# Shaping a minibinder against a Tir chaperone family protein

A tyrosine on a surface loop marks the binding site on this target, a Tir chaperone family protein from Oxalobacteraceae. The binder is a helical protein of 90 residues. Every structure and binding outcome here comes from computation, not from experiment.

Target sequence: MATNFGELIDGFCRLKHLENGDELAAGAPLNVNGACCSLIYNKALDAEVVFLYVEYAYAPLDRLAATYKTLLRQNHLDFDGHGPGYCISPTTGKIVELTRLALPDLTPDRLAGTLVKHAARWQRWCDKNLPAT

Starting binder: MSLRAAEREVSRLRREFERAIDALGIPESEEISELLGEFAYALDEIRGAAGAGDEWSTPARSREAREIYRRHEPRIHRLFERAVAVLARR

Here is the predicted structure of the unmutated complex.
């Protein structure tokens, strides 16, 4: 059982045959079925939480207000502190999904499954909201 | 994010901007013409950079593509924000 972030990442990289564990542990993005995913860990902020950051897309310019309104409403519906949150990246301007993961509950297998689940959420969102690609 | 994905995203944003302009009945202006030109220029640069990456083939492609995308990301962000600002004033 991985209760140390470094140990979790090392085990995950062994499981998925990834050679850049140090970069991944530092927040470098990982491609998961096309989704751009990052793992954000700051021990000083909260030693038991890992944030899963999934980069979505720029909101569609011809449906901008409707897109953001729907996401704001979804944040309110998920307001129990445990569901994913949607926000706009101050760095890129893209819609992003943030999810809190309890580090003590994670293993390399559970992390892999969580990443696949959220990549699927990203894909469904894109299919629904960006169909004229 | 790959440069191919970035190309698709900028192309999508340009189409969406054009559709929004038409749907809102916003008249053509120097500002809109300039912004559309900047979309076209950004697409041209991304397509050129995507071709340049062929010599870096094989296992590190997604990391390499992410780093190239990071060089172009601030421009795409600025284009998006400028487009939003034009549409918001209407």

The binder's first and third helices meet the target loop running from that tyrosine, Tyr58, to Asp62, along with the nearby Thr91 to Lys94. Each candidate is compared with the working design, the best so far. Mutated residues always belong to the binder, and the residues they touch belong to the target.

## H77V and V84M

In the third helix, His77 hydrogen-bonds to Tyr58 and Thr91 and rests on Thr92 and Gly93, while Val84 touches Leu64. What is the effect of H77V with V84M on binding?

Prediction: Strongly negative. No reliable complex emerges. Valine cannot replace histidine's side-chain hydrogen bond, though methionine may share the blame.

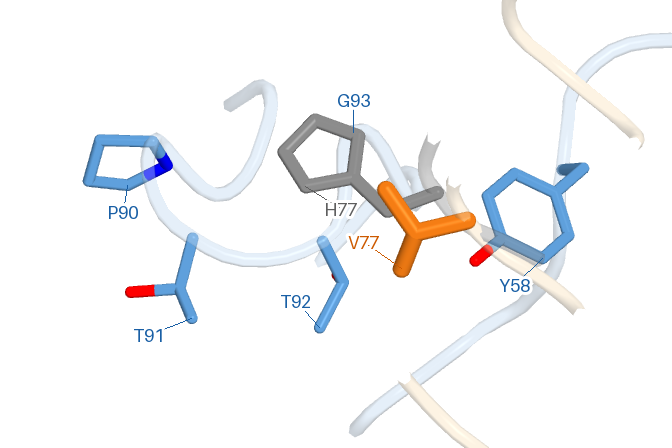
H77V near target Tyr58 and Thr92, with the old side chain gray, the new one orange and target residues blue. The close-ups each come from a single predicted structure, whose polar contacts are dashed; the text follows the consensus of the predictions, so the two can differ.

## F80Y

Phe80, in the third helix, lies against Tyr58, Leu61 and Leu64. Would you expect F80Y to loosen the binder's hold?

Prediction: No, it tightens it. Tyr80 keeps Tyr58 and Leu61 and adds a hydrogen bond to the Ala59 backbone. That bond probably outweighs losing the Leu64 contact and the link from binder His77 to Tyr58. F80Y enters the working design.

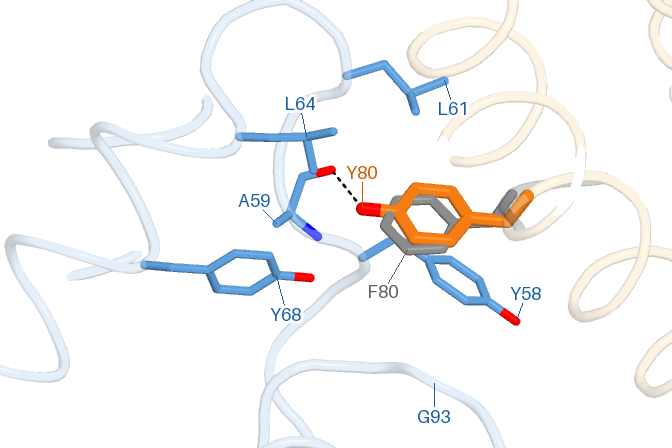
F80Y beside target Tyr58, Ala59 and Leu61.

## R12V, L13Y, Y69R and E73L

In the first helix, Arg12 bonds to the Tyr58 backbone and touches Leu130, and Leu13 meets Tyr58 and Leu61. In the third, Tyr69 grazes Lys94 and Glu73 sits near Glu55. Is this candidate worth synthesizing for tighter binding?

Prediction: No, it probably binds far worse. Its placement becomes uncertain. Losing arginine's hydrogen bond or crowding the loop with tyrosine could each be responsible.

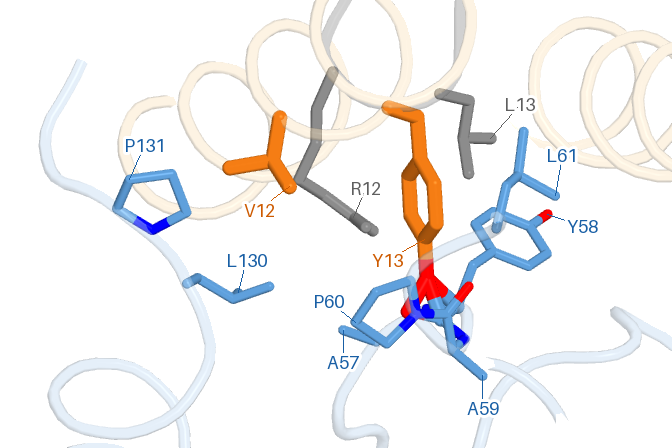
R12V and L13Y near target Tyr58, Leu61 and Leu130.

## E9Q, L13V, E16L and F17Y

Along the first helix, Glu9 bonds to Tyr58 and pairs with Lys94, Leu13 touches Tyr58 and Leu61, and Phe17 brushes Leu61. Glu16 lies along Pro60 to Asp62, hydrogen-bonding to the Leu61 backbone. Do these mutations impair binding?

Prediction: Yes, severely. No convincing bound arrangement appears. Leucine cannot make Glu16's side-chain bond, and glutamine lacks Glu9's charge, but neither effect is isolated.

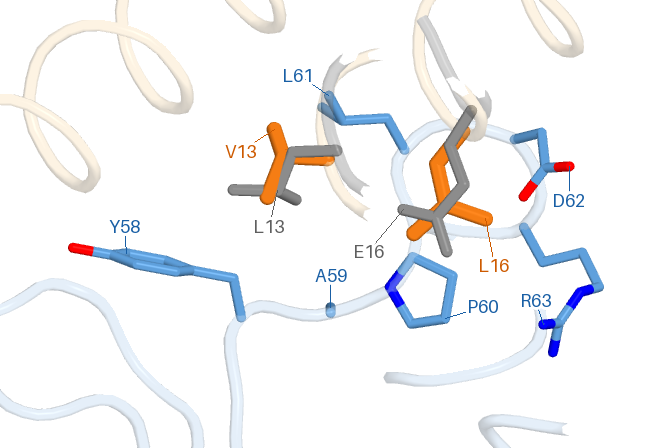
E16L and L13V, overlaid on the earlier pose, near target Tyr58, Leu61 and Asp62.

## E16Y and A20K

Glu16 bonds to the Leu61 backbone but sits close to the like-charged Asp62, which Ala20 also touches. Is this candidate better, worse or the same?

Prediction: Much worse. Trading the charge repulsion for a possible salt bridge yields no dependable complex. The larger side chains may not fit against the loop.

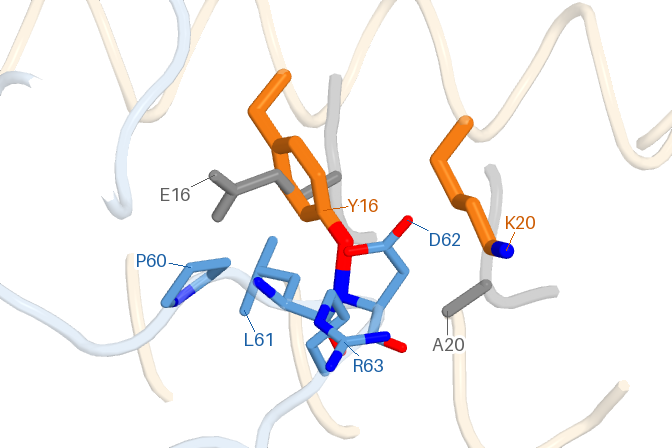
E16Y and A20K beside target Pro60, Leu61 and Asp62.

## E9D

Glu9 rests on Tyr58, bonds to its backbone and forms a salt bridge with Lys94. Is E9D a gain, a loss or neutral for binding?

Prediction: A loss. Asp9 keeps the packing and salt bridge but seems too short to reach the backbone. Binder Glu16 and Ala20 also slip away from target Asp62.

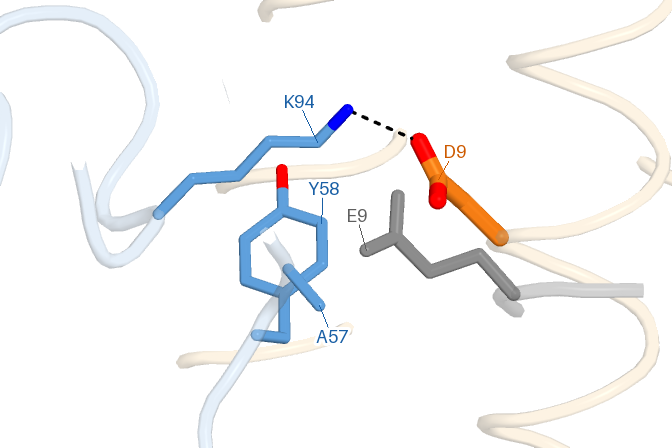
E9D near target Tyr58 and Lys94.

## E18R and H77S

Glu18, in the first helix, has no lasting target contact. His77 bonds to the Thr91 backbone and leans on Thr92 and Gly93. What is the effect of these mutations?

Prediction: Positive. Ser77 bonds to the Thr92 backbone, and its own backbone regains the link to Tyr58. Arg18 stays clear of the target, so a closer fit by the small serine is the likelier, though untested, explanation. Both mutations are kept.

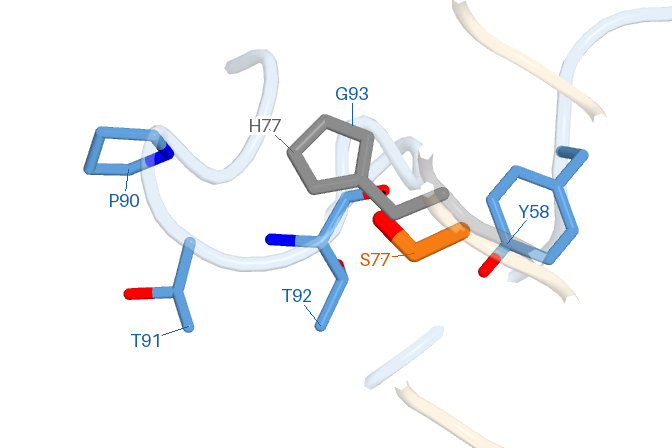
H77S beside target Tyr58, Thr91 and Thr92.

## L13I, E16L, Y80R and L87M

Leu13, Glu16, Tyr80 and the third helix's Leu87 all touch Leu61, and Glu16 and Tyr80 also bond to the loop's backbone. Would you expect these mutations to loosen the hold?

Prediction: Yes, greatly. The binder finds no trustworthy position. Removing Glu16's hydrogen bond while putting a charge into a hydrophobic patch plausibly undoes the fit.

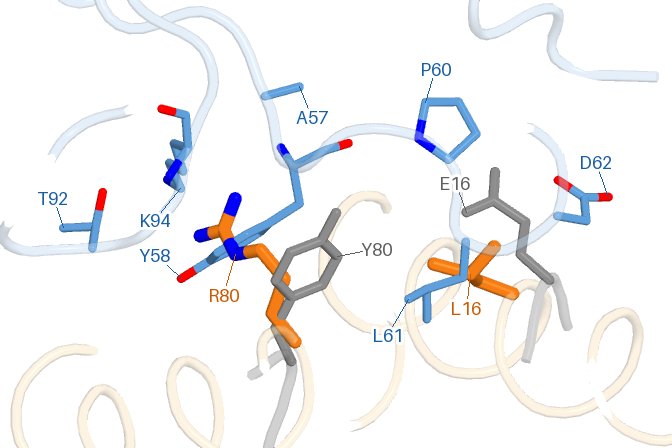
E16L and Y80R, overlaid on the earlier pose, near target Tyr58, Leu61 and Asp62.

## Y80M

Tyr80 lies against Tyr58 and Leu61 and bonds to the Ala59 backbone. Is Y80M worth synthesizing?

Prediction: No, it probably binds worse. Met80 touches the same residues but loses the hydrogen bond. Since phenylalanine also trails tyrosine, hydrophobic packing alone seems to be second best here.

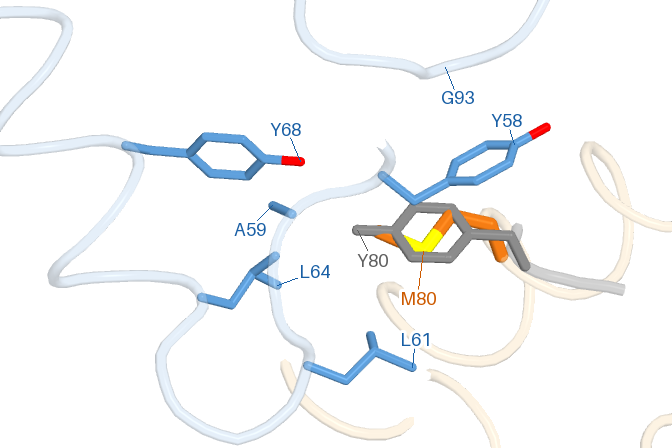
Y80M beside target Tyr58, Ala59 and Leu61.

## L13I and E16G

Leu13 contacts Tyr58 and Leu61, while Glu16 lines Pro60 to Asp62 and bonds to the Leu61 backbone. Do these mutations impair binding?

Prediction: Yes. Ile13 reaches only Tyr58, Gly16 scarcely meets the loop, and binder Arg12 loses its bond to target Tyr58. Glycine may well be the costlier change, since it removes a bonding side chain and tends to destabilize helices.

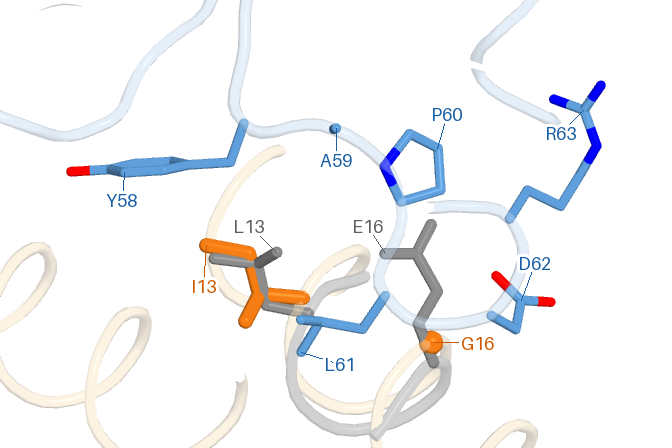
E16G and L13I near target Tyr58, Leu61 and Asp62.

## E81L

Glu81, in the third helix, only skims Thr92 and Gly93. Is E81L better, worse or the same?

Prediction: About the same. Leu81 settles on Thr92, and binder Ser77 shifts a hydrogen bond from target Thr92 to Tyr58, but binder Glu9 loses its salt bridge. The changes appear to cancel, and the mutation is set aside.

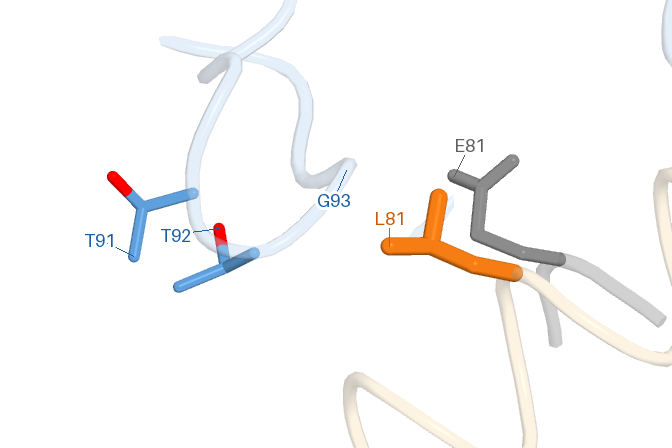
E81L beside target Thr92 and Gly93.

## E9D, R12Q, E16H and S77G

Glu9 and Arg12 bond to the backbone of Tyr58, Glu16 to that of Leu61, and Ser77 to that of Thr92. Is this candidate a gain, a loss or neutral?

Prediction: A large loss. Those bonds all disappear and the binder shifts. Asp9 still pairs with Lys94, Gln12 touches Leu130, His16 lies on Pro60 and Leu61, and Gly77 keeps its backbone link to Tyr58. These contacts apparently cannot compensate.

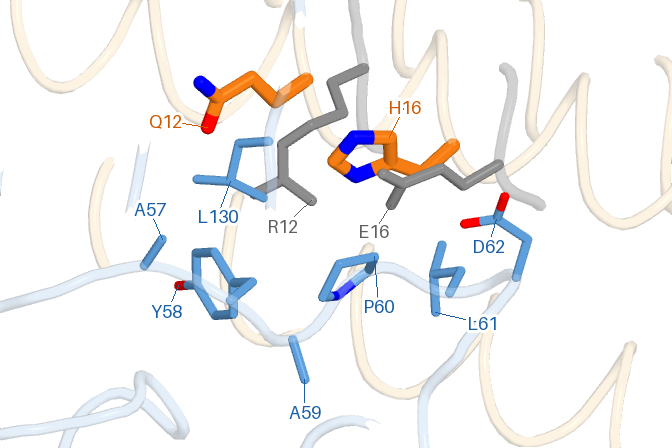
E16H and R12Q near target Tyr58, Leu61 and Leu130.

## L13I, W56N, I76T and E81L

Leu13 touches Tyr58 and Leu61, Ile76 in the third helix touches Tyr58, and Glu81 skims Thr92 and Gly93. Trp56, in a binder loop, makes no stable contact. What is their combined effect?

Prediction: Positive. Ile13 and Thr76 rest on Tyr58, Leu81 meets Thr92, and Asn56 remains off the interface. Binder Arg12 and Arg19 gain packing on target Pro131 and Asp62, respectively, while bonds to target Lys94 lapse. The contacts single out no cause, and all four mutations are kept.

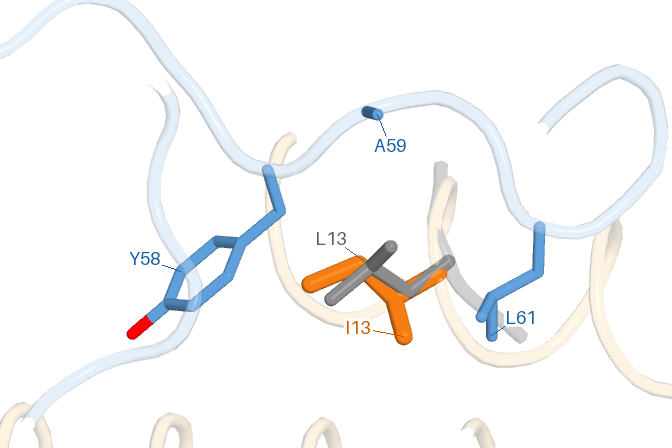
L13I beside target Tyr58, Ala59 and Leu61.

## F17Y, A20F, L81V and A83F

Phe17 and the third helix's Ala83 flank Leu61, Ala20 touches Asp62, and Leu81 touches Thr92. Would you expect these mutations to loosen the hold?

Prediction: Yes, greatly. No credible complex forms. Phenylalanines in place of alanines may leave too little room for the target loop.

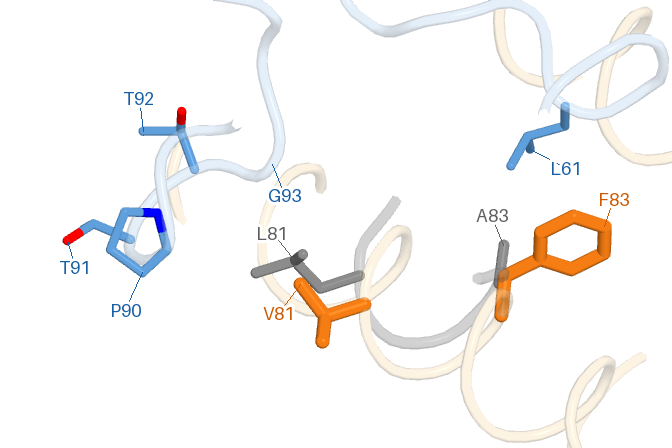
L81V and A83F, overlaid on the earlier pose, near target Leu61 and Thr92.

## A20S and L87F

Ala20 sits against Asp62, and Leu87 against Leu61. Is this candidate worth synthesizing?

Prediction: No, it probably binds worse. Ser20 and Phe87 keep the same partners, so the contacts do not explain the decline.

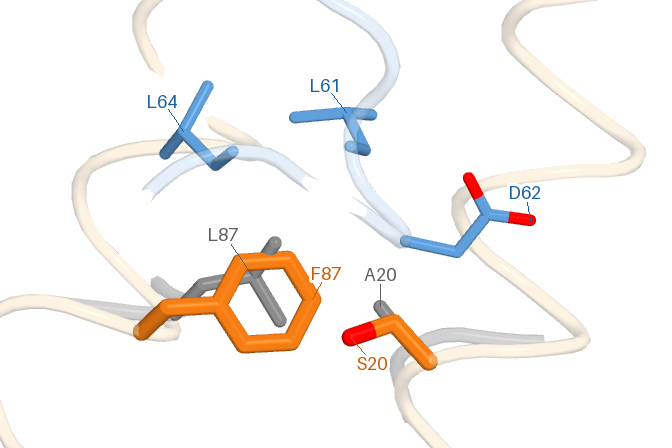
A20S and L87F beside target Leu61 and Asp62.

## A52I

Ala52, in the second helix, has no persistent target contact. Does A52I impair binding?

Prediction: No, it is essentially preserved. Ile52 also stays away from the target, which probably explains why. The working design is unchanged.

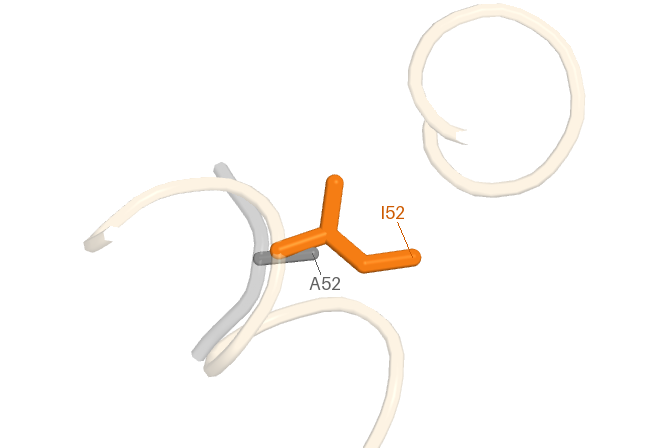
A52I, with no target residue close enough to draw.

## A5D and P74R

Neither Ala5 in the first helix nor Pro74 in the third contacts the target steadily. Is this candidate better, worse or the same?

Prediction: About the same. The new side chains also stay off the interface, and binder Arg12 loses its contact with target Pro131 at no evident cost. Neither mutation is kept.

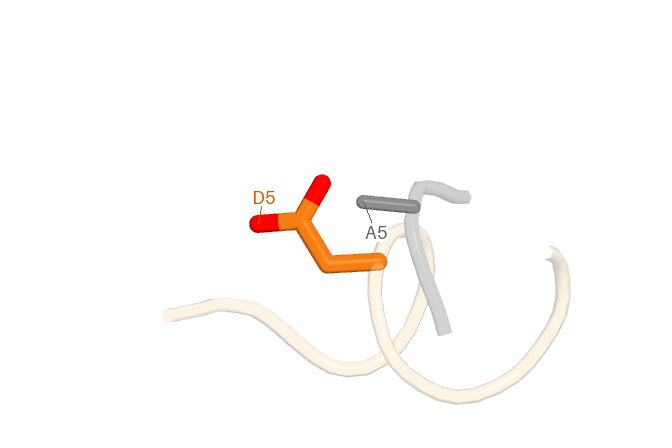
A5D, with no target residue close enough to draw.

## What this target wants

The best design carries L13I, E18R, W56N, I76T, H77S, F80Y and E81L. It is predicted to bind far better than the start, with a confidently modelled interface.

Final binder: MSLRAAEREVSRIRREFRRAIDALGIPESEEISELLGEFAYALDEIRGAAGAGDENSTPARSREAREIYRRHEPRTSRLYLRAVAVLARR

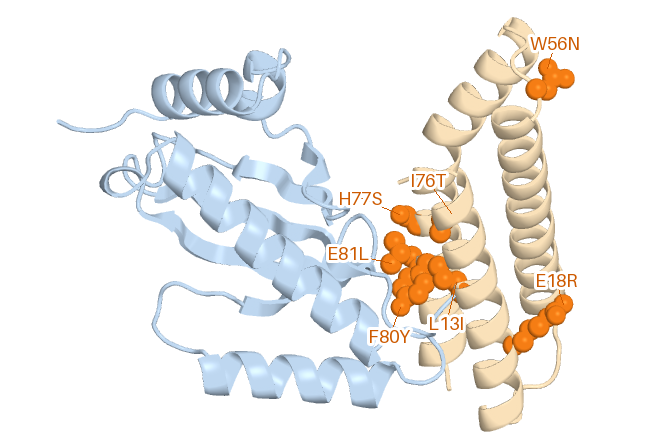
The final complex, with the target pale blue, the binder pale orange and the mutated side chains as orange spheres.

The predictions favor a binder that surrounds target Tyr58 and Leu61 while hydrogen-bonding to their loop's backbone. The clearest preference is tyrosine at binder position 80, where it both packs and bonds to target Ala59. Glutamate beats aspartate at position 9. Binder Arg12 and Glu16 supply backbone bonds, and every candidate replacing either fares worse, although always alongside other mutations.

Around these, the favored design puts Ile13 and Thr76 on target Tyr58, and Phe17, Ala83 and Leu87 on target Leu61. A small, polar Ser77 and a hydrophobic Leu81 meet target Thr92, while Arg19 pairs with target Asp62.

The predictions argue against bulky residues at binder positions 20 and 83, and against giving up bonds to the loop's backbone, even to remove a charge repulsion. Mutations made only outside the interface bring no predicted gain.